# A nanobody against a prophage damage-inducible protein

The target was a prophage damage-inducible protein, or possibly one domain of it. Its binding site combined a helical face, hydrophobic strand residues and loops rich in polar and charged groups.

Target sequence: MKVELTIDRTKKLPDGAVPALEKELLKRLNNQYENCSLIIRRAGSDGLSVFGGDKDDKKQIEKDPSGNLGKR

Starting nanobody sequence: DVQLVESGGGLVQPGGSLRLSCAASGRTFSTYGTGWFRQAPGKEREFVVAIEFDIPISDAVSLEGRFTISRDNAKNTVYLQINSLRPEDTAVYYCASSRGLPILGISSAEKYDYWGQGTLVTVSS

Backbone model:
């Protein structure tokens, strides 16, 4: 399963923020899903895309990528 | 759930500085995204700055670096440092928290699940 997060280039992030966000979000994805990969890019808009996995997992990740809602 | 309490507002002179606090009760605050919003009299609520996973996030052109967010995870508290205060900064300041991923809608109040009561900042002339 592959997750791609795009962050709008107009947002201001400190140096090293993208690697830090990748590390934390990938950790959370691997706690809930098997064989996850994550790529974060700067692009013309915010976005989240999920490739592979079953449809329920894709929909859940698109709704709650950090996994915080499912831990309640 | 999470309860948020803002503090640190007050009356300040132009050019001054103020540090607002947002204390959370209950659950671990460090796993949530936290944002600051403000609402001046007669105006729409507007986004100020947010922090997620200890990463500060703002609009590229907003507020000229006068607003700095930070987090103390041991105290379950997020801070907003406001420098070089101007009369147009007069507003009620709210902290808000999201269990989701606020980066994908960081300036949208609808993305935040929990809200504090607000703390008033008044900048006099």
């Amino acid at each position: 399963m592959k997750v791609e997060l795009t962050i709008d280039r107009t947002k201001k992030l400190p140096d090293g923020a993208v690697p830090a966000l990748e590390k934390e979000l990938l950790k959370r994805l691997n706690n809930q899903y098997e064989n996850c990969s994550l790529i974060i890019r700067r692009a013309g808009s915010d976005g989240l895309s999920v490739f592979g996995g079953d449809k329920d997992d894709k929909k859940q990740i698109e709704k709650d990528p950090s996994g915080n809602l499912g831990k309640r | 759930d999470v309860q948020l309490v803002e503090s640190g507002g007050g009356l300040v002179q132009p050019g001054g500085s103020l540090r607002l606090s947002c204390a959370a009760s209950g659950r671990t605050f460090s796993t949530y995204g936290t944002g600051w919003f403000r609402q001046a009299p007669g105006k729409e609520r507007e986004f100020v700055v947010a922090i997620e996973f200890d990463i500060p996030i703002s609009d590229a052109v907003s507020l000229e670096g006068r607003f700095t967010i930070s987090r103390d995870n041991a105290k379950n508290t997020v801070y907003l440092q406001i420098n070089s205060l101007r009369p147009e900064d007069t507003a009620v300041y709210y902290c808000a928290s999201s269990r989701g991923l606020p980066i994908l809608g960081i300036s949208s109040a609808e993305k935040y699940d929990y809200w504090g009561q607000g703390t008033l900042v008044t900048v006099s002339s």

Residues are numbered sequentially along each chain, without an antibody scheme. Initially, the binder's CDR2 loop laid F53 and I55 against the helix around target L21, while CDR3 reached target strand residues L5 and I7. CDR1 met target R28, N68 and R72. All structures and outcomes here were predicted computationally, and none was tested by experiment.

Each candidate carried substitutions in the binder and was compared with its parent, the best design up to that point.

1. S30N+F53H+G105N replaced a phenylalanine lying against target L21, E24 and R28, a glycine grazing target D46, and a serine with no consistent partner. The candidate scored below the parent and could not be placed confidently on the target. The more polar histidine may have suited the helix poorly, but its effect was not isolated.

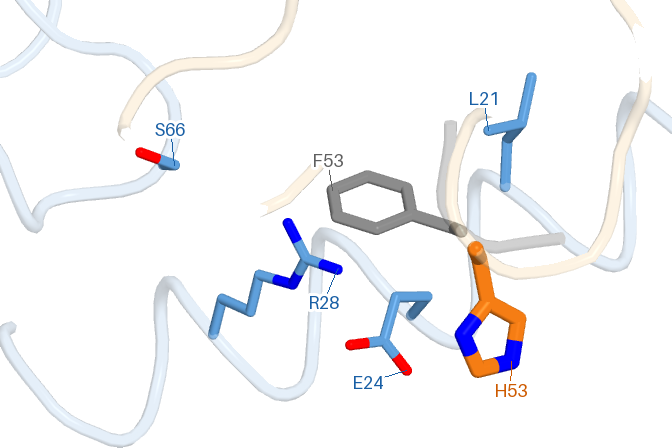
F53H is shown with the old side chain in gray, the new one in orange, and target L21, E24, R28 and S66 in blue. These views use one predicted model apiece and draw its polar contacts as dashes; the text counts only contacts that most of the models share.

2. P102I changed a CDR3 proline that made no lasting contact with the target. This candidate was superior by the score and became the parent. The isoleucine found no partner either, and binder G100 lost its backbone hydrogen bond to target S66. Removing proline's backbone constraint may have let the loop settle more favorably.

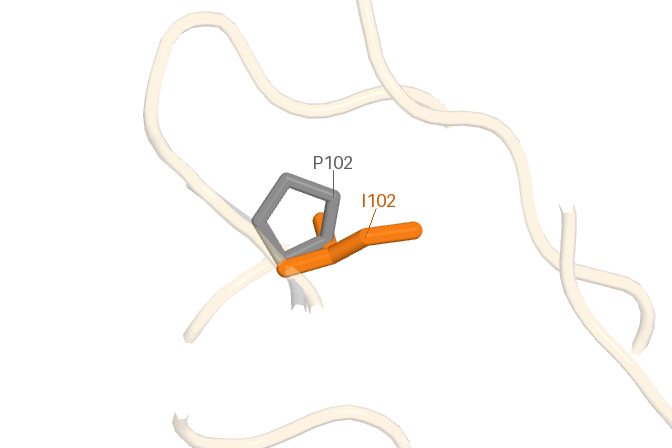
P102I is shown with no target residue close enough to draw.

3. T31Q lengthened a CDR1 residue that rested on target R28 and hydrogen-bonded to target N68. It scored below the parent, and no reliable pose emerged. A long, flexible amide perhaps fitted this spot less well than compact threonine.

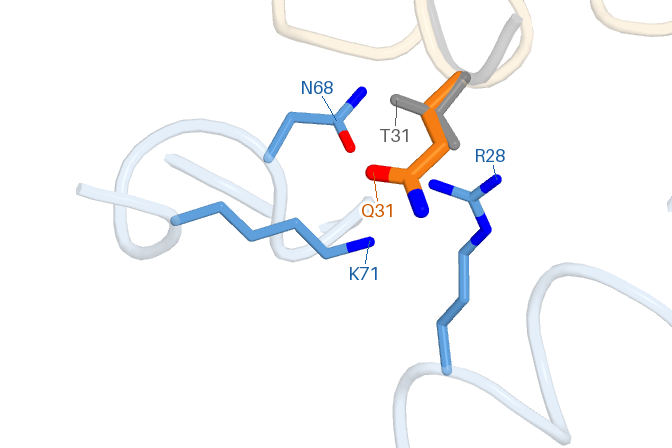
T31Q is laid onto the parent's pose beside target R28, N68 and K71.

4. Y32R+G105A+A109R altered a tyrosine packed against target N68, the glycine near target D46, and a CDR3 alanine without steady contacts. The combination scored above the parent and was carried forward. Binder R32 only brushed target N68 and K71, and the other new residues had no regular partners. Binder L104 gained packing against target D46, but contacts elsewhere disappeared, leaving the source of the gain unclear.

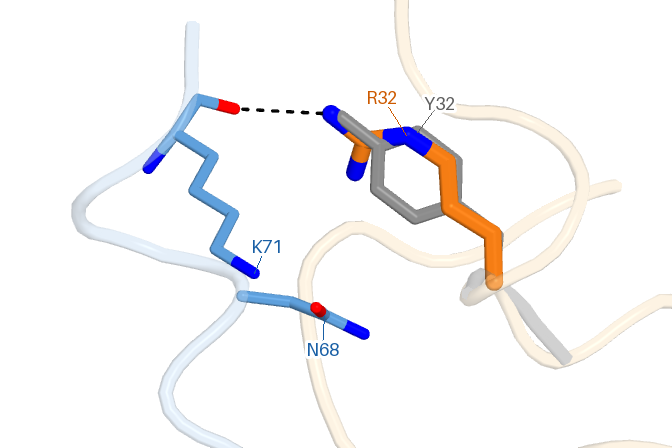
Y32R is shown with target N68 and K71.

5. F53W+I103N enlarged the ring facing target L21, E24 and R28 and made the residue on target I7 polar. The result fell far below the parent in score, with no dependable pose. Crowding at the helix or loss of hydrophobic cover at the strand could have been responsible.

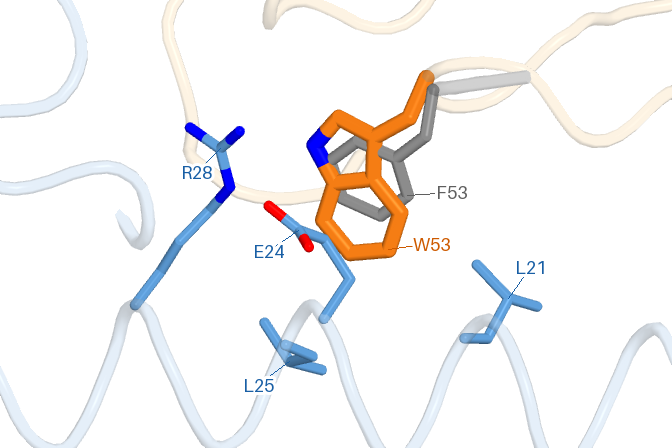
F53W is shown with target L21, E24, L25 and R28.

6. T31N+P56R replaced the threonine contacting target R28 and N68 and a CDR2 proline skimming target K12, L13 and P14. By the score it was greatly inferior. Binder N31 kept the packing and the backbone bond, trading its other hydrogen bond to target N68 for one to R28, while binder R56 scarcely reached target P14. Losing proline's rigidity may have hurt CDR2, though the contacts did not explain so large a drop.

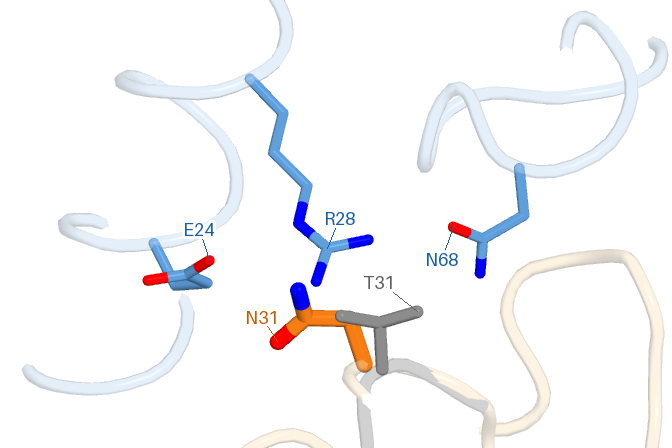
T31N is shown with target E24, R28 and N68.

7. R99N+L101I changed CDR3 residues that leaned, respectively, on target L69 and on target P65 and S66. The score was about level, so the parent stayed. Binder N99 merely grazed target G70, whereas I101 packed against target L25, S66 and L69 and formed backbone hydrogen bonds with S66. Losses elsewhere, including binder T31's bonds to target N68, possibly offset these gains.

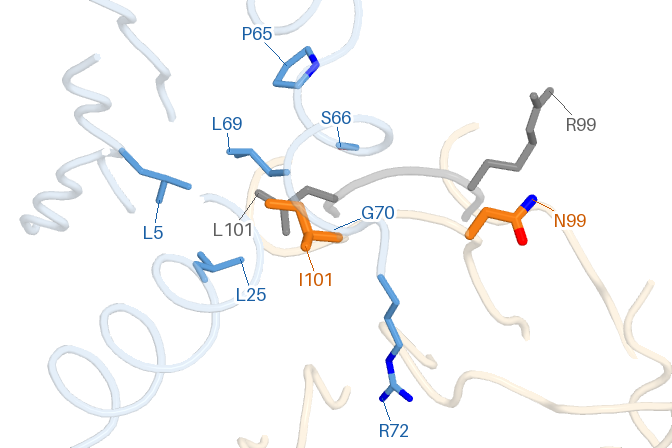
R99N+L101I is shown with target residues including L25, P65, S66, L69 and G70.

8. I106L moved the branch point of a CDR3 side chain lying along target K11. The candidate scored below the parent. Leucine kept that contact, so the contacts offered no clear explanation, although isoleucine's branching near the backbone may have supported the loop better.

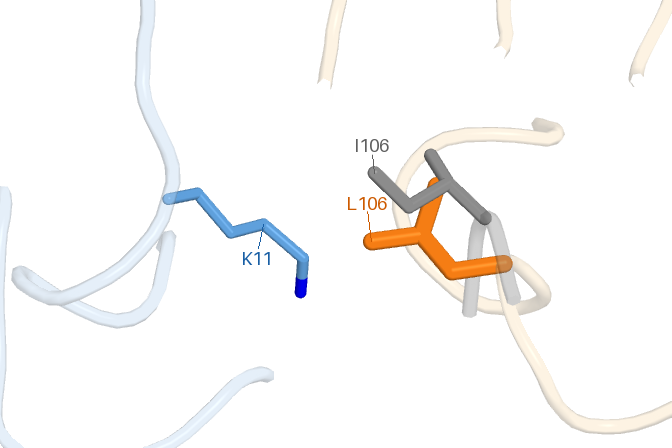
I106L is shown with target K11.

9. F53W+P56S+L101Y altered the ring on the target helix, the proline near target P14, and the leucine on target P65 and S66. It proved far inferior by the score, and its placement was uncertain. Tryptophan at binder position 53 had again accompanied a large loss, suggesting excess bulk, but it was never tested alone.

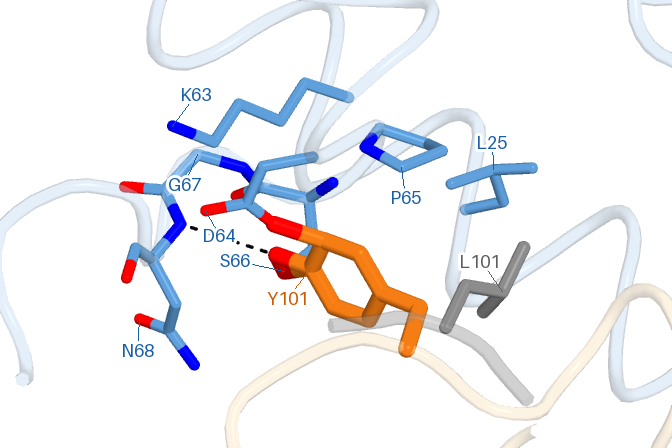
L101Y is shown with target L25 and the stretch from K63 to N68.

10. T31I+R32N+L101W replaced the threonine at target R28 and N68, the arginine brushing target N68 and K71, and the leucine at target P65 and S66. Together they scored below the parent. Binder I31 lost steady contact, N32 hydrogen-bonded to target R28 and S66, and W101 additionally reached target L25 and L29. The extra packing apparently did not compensate for the changes in CDR1, or brought strain of its own.

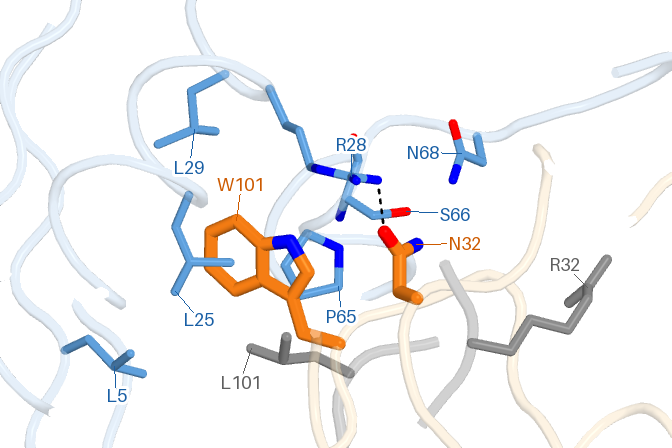
R32N+L101W is shown with target residues including L25, R28, L29, P65 and S66.

11. L101R put a charge in place of the leucine against target P65 and S66. This substitution alone scored far below the parent and yielded no trustworthy pose. The surroundings, including target L5 and L25, were probably too nonpolar to repay the cost of stripping water from arginine.

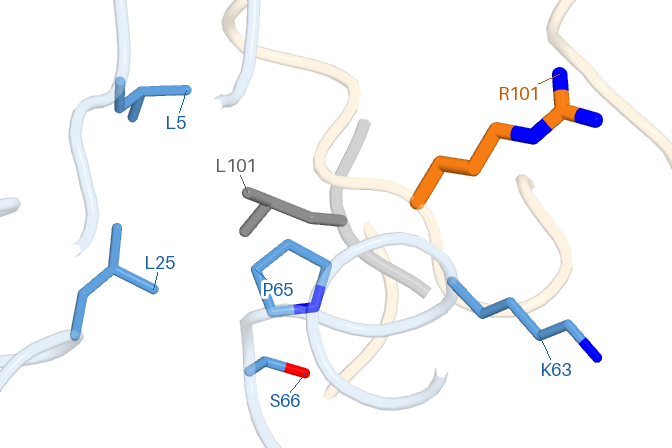
L101R is shown with target L5, L25, K63, P65 and S66.

12. R99S shortened the side chain resting on target L69. The candidate was inferior by the score. Serine still touched that leucine, packed against target N68 and made backbone hydrogen bonds to target S66 and N68, while binder L104 lost target D46 and G47. A shift in CDR3 may have outweighed the local gains.

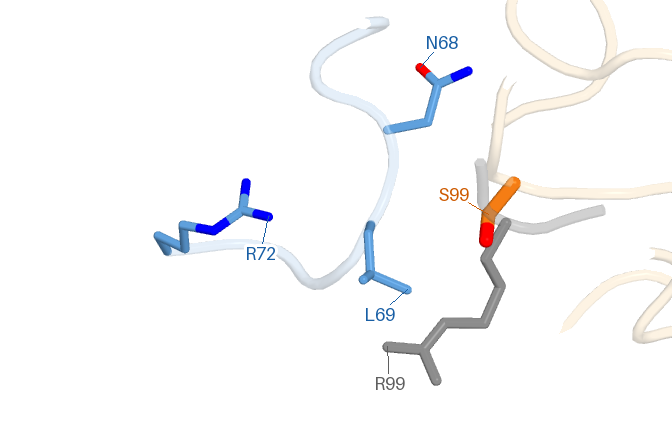
R99S is shown with target N68, L69 and R72.

13. L101I, now alone, reshaped the side chain on target P65 and S66. It scored about the same as the parent and was not kept. Isoleucine again reached target L25 and L69 and bonded to S66, and binder T31 again lost its bonds to target N68. This suggested an even trade between CDR3 and CDR1 contacts.

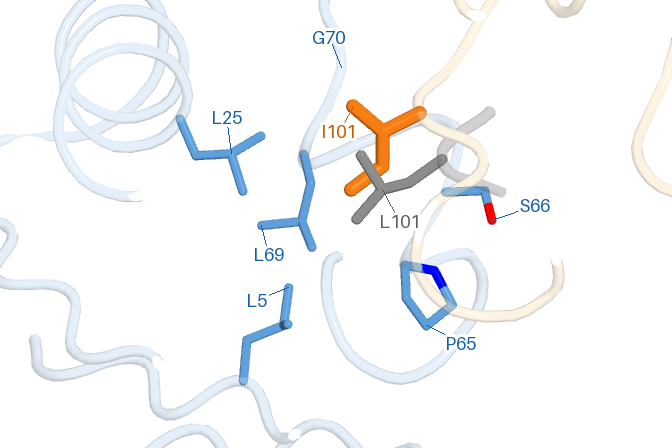
L101I is shown with target L5, L25, P65, S66, L69 and G70.

14. S58Q changed a CDR2 residue whose backbone hydrogen-bonded to that of target K12. The score was essentially unchanged, and the parent remained. The bond persisted, presumably because pairing between main chains depended little on the side chain.

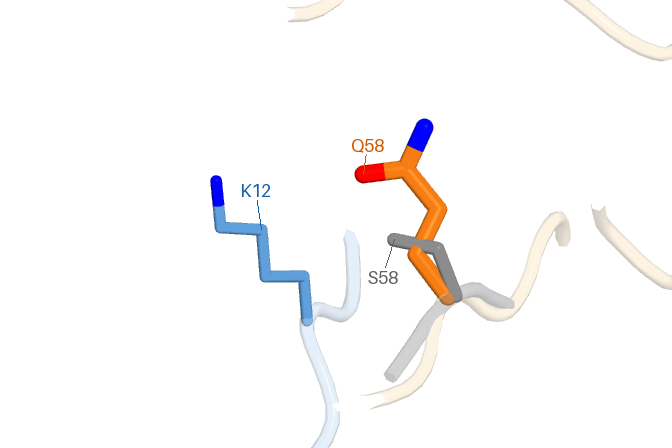
S58Q is shown with target K12.

15. F29L trimmed a CDR1 residue that had no stable target contact. Scoring above the parent, the candidate replaced it. The leucine also lacked a partner, but binder R32 now packed against target N68 and hydrogen-bonded to the backbone of target R72. Binder I55 regained target A17, while binder T31 and L104 lost some contacts. The smaller residue may have repositioned CDR1 from within.

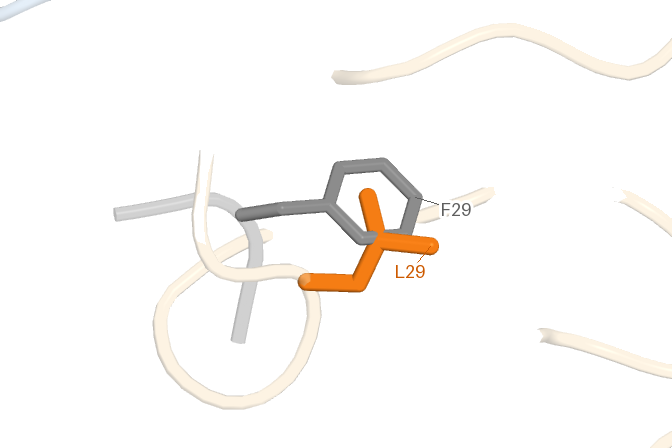
F29L is shown with no target residue near enough to draw.

16. I106E placed an acid where isoleucine lay along target K11. It scored below the parent. Glutamate kept the packing and formed a salt bridge with that lysine, but binder I55 lost target P14 and A20. As with leucine, isoleucine's shape may have been missed, and an ion pair often barely repays its desolvation.

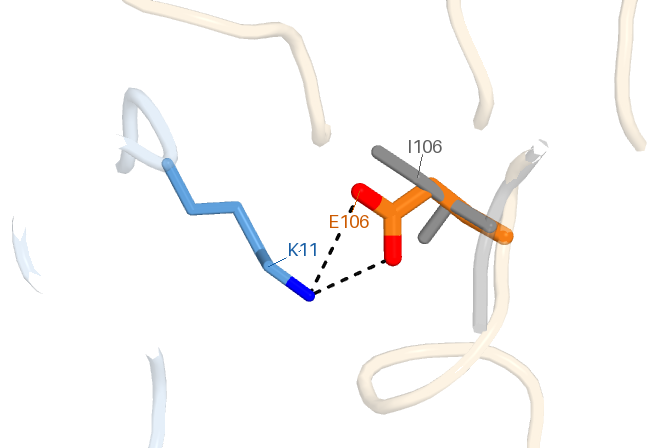
I106E is shown with target K11.

17. S58Y+S107R replaced the serine paired with the backbone of target K12 and a CDR3 serine lacking steady contacts. The pair was superior by the score and was retained. Binder Y58 preserved the backbone bond, and R107 found no lasting partner. Binder I103 gained target L13, while I55 lost target A20. The benefit may have been indirect and could not be assigned to either substitution.

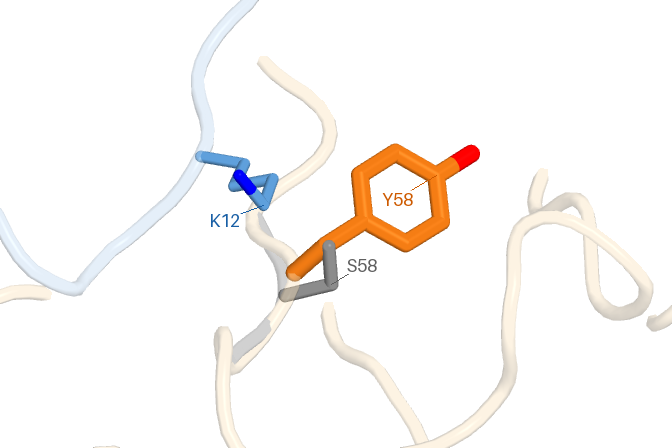
S58Y is shown with target K12.

Candidate 17 was the best design overall. It carried F29L+Y32R+S58Y+P102I+G105A+S107R+A109R, scored far above the starting nanobody and had a confidently predicted interface.

Final sequence: DVQLVESGGGLVQPGGSLRLSCAASGRTLSTRGTGWFRQAPGKEREFVVAIEFDIPIYDAVSLEGRFTISRDNAKNTVYLQINSLRPEDTAVYYCASSRGLIILAIRSREKYDYWGQGTLVTVSS

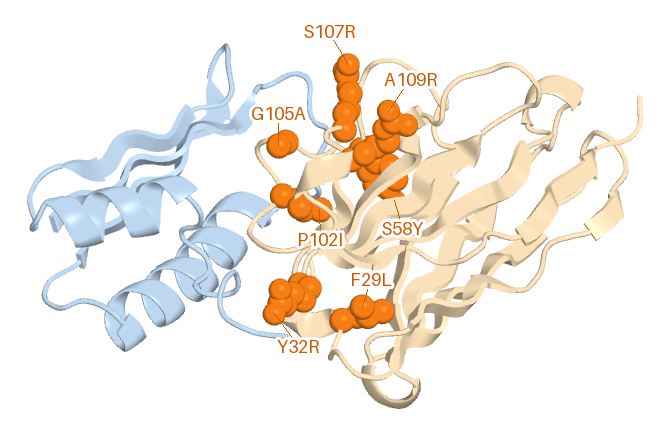
The final complex is shown with the target in pale blue, the binder in pale orange, and side chains that differ from the start as orange spheres.

Against this target, the predictions favored a binder with a hydrophobic center: F53 and I55 on the helix, I103 and L104 on the strand, leucine or isoleucine at 101 near target L25 and S66, and isoleucine at 106 along target K11. Around that center, they favored backbone pairing from binder positions 58 and 60 to target K12 and T10, with a free hand among the side chains tried at 58. The best design also kept compact T31 near target N68, R99 on target L69, and R32 bonded to the backbone of target K71 and R72.

The predictions disfavored arginine at binder position 101, glutamine at 31, serine at 99, and leucine or glutamate at 106. Replacing binder F53, P56 or I103, or making 101 aromatic, also fared poorly, though these were tried only in combinations. Every improvement in score left the central hydrophobic residues in place and included a substitution at a loop position without steady target contact, whereas added contacts alone were no assurance of better predicted binding.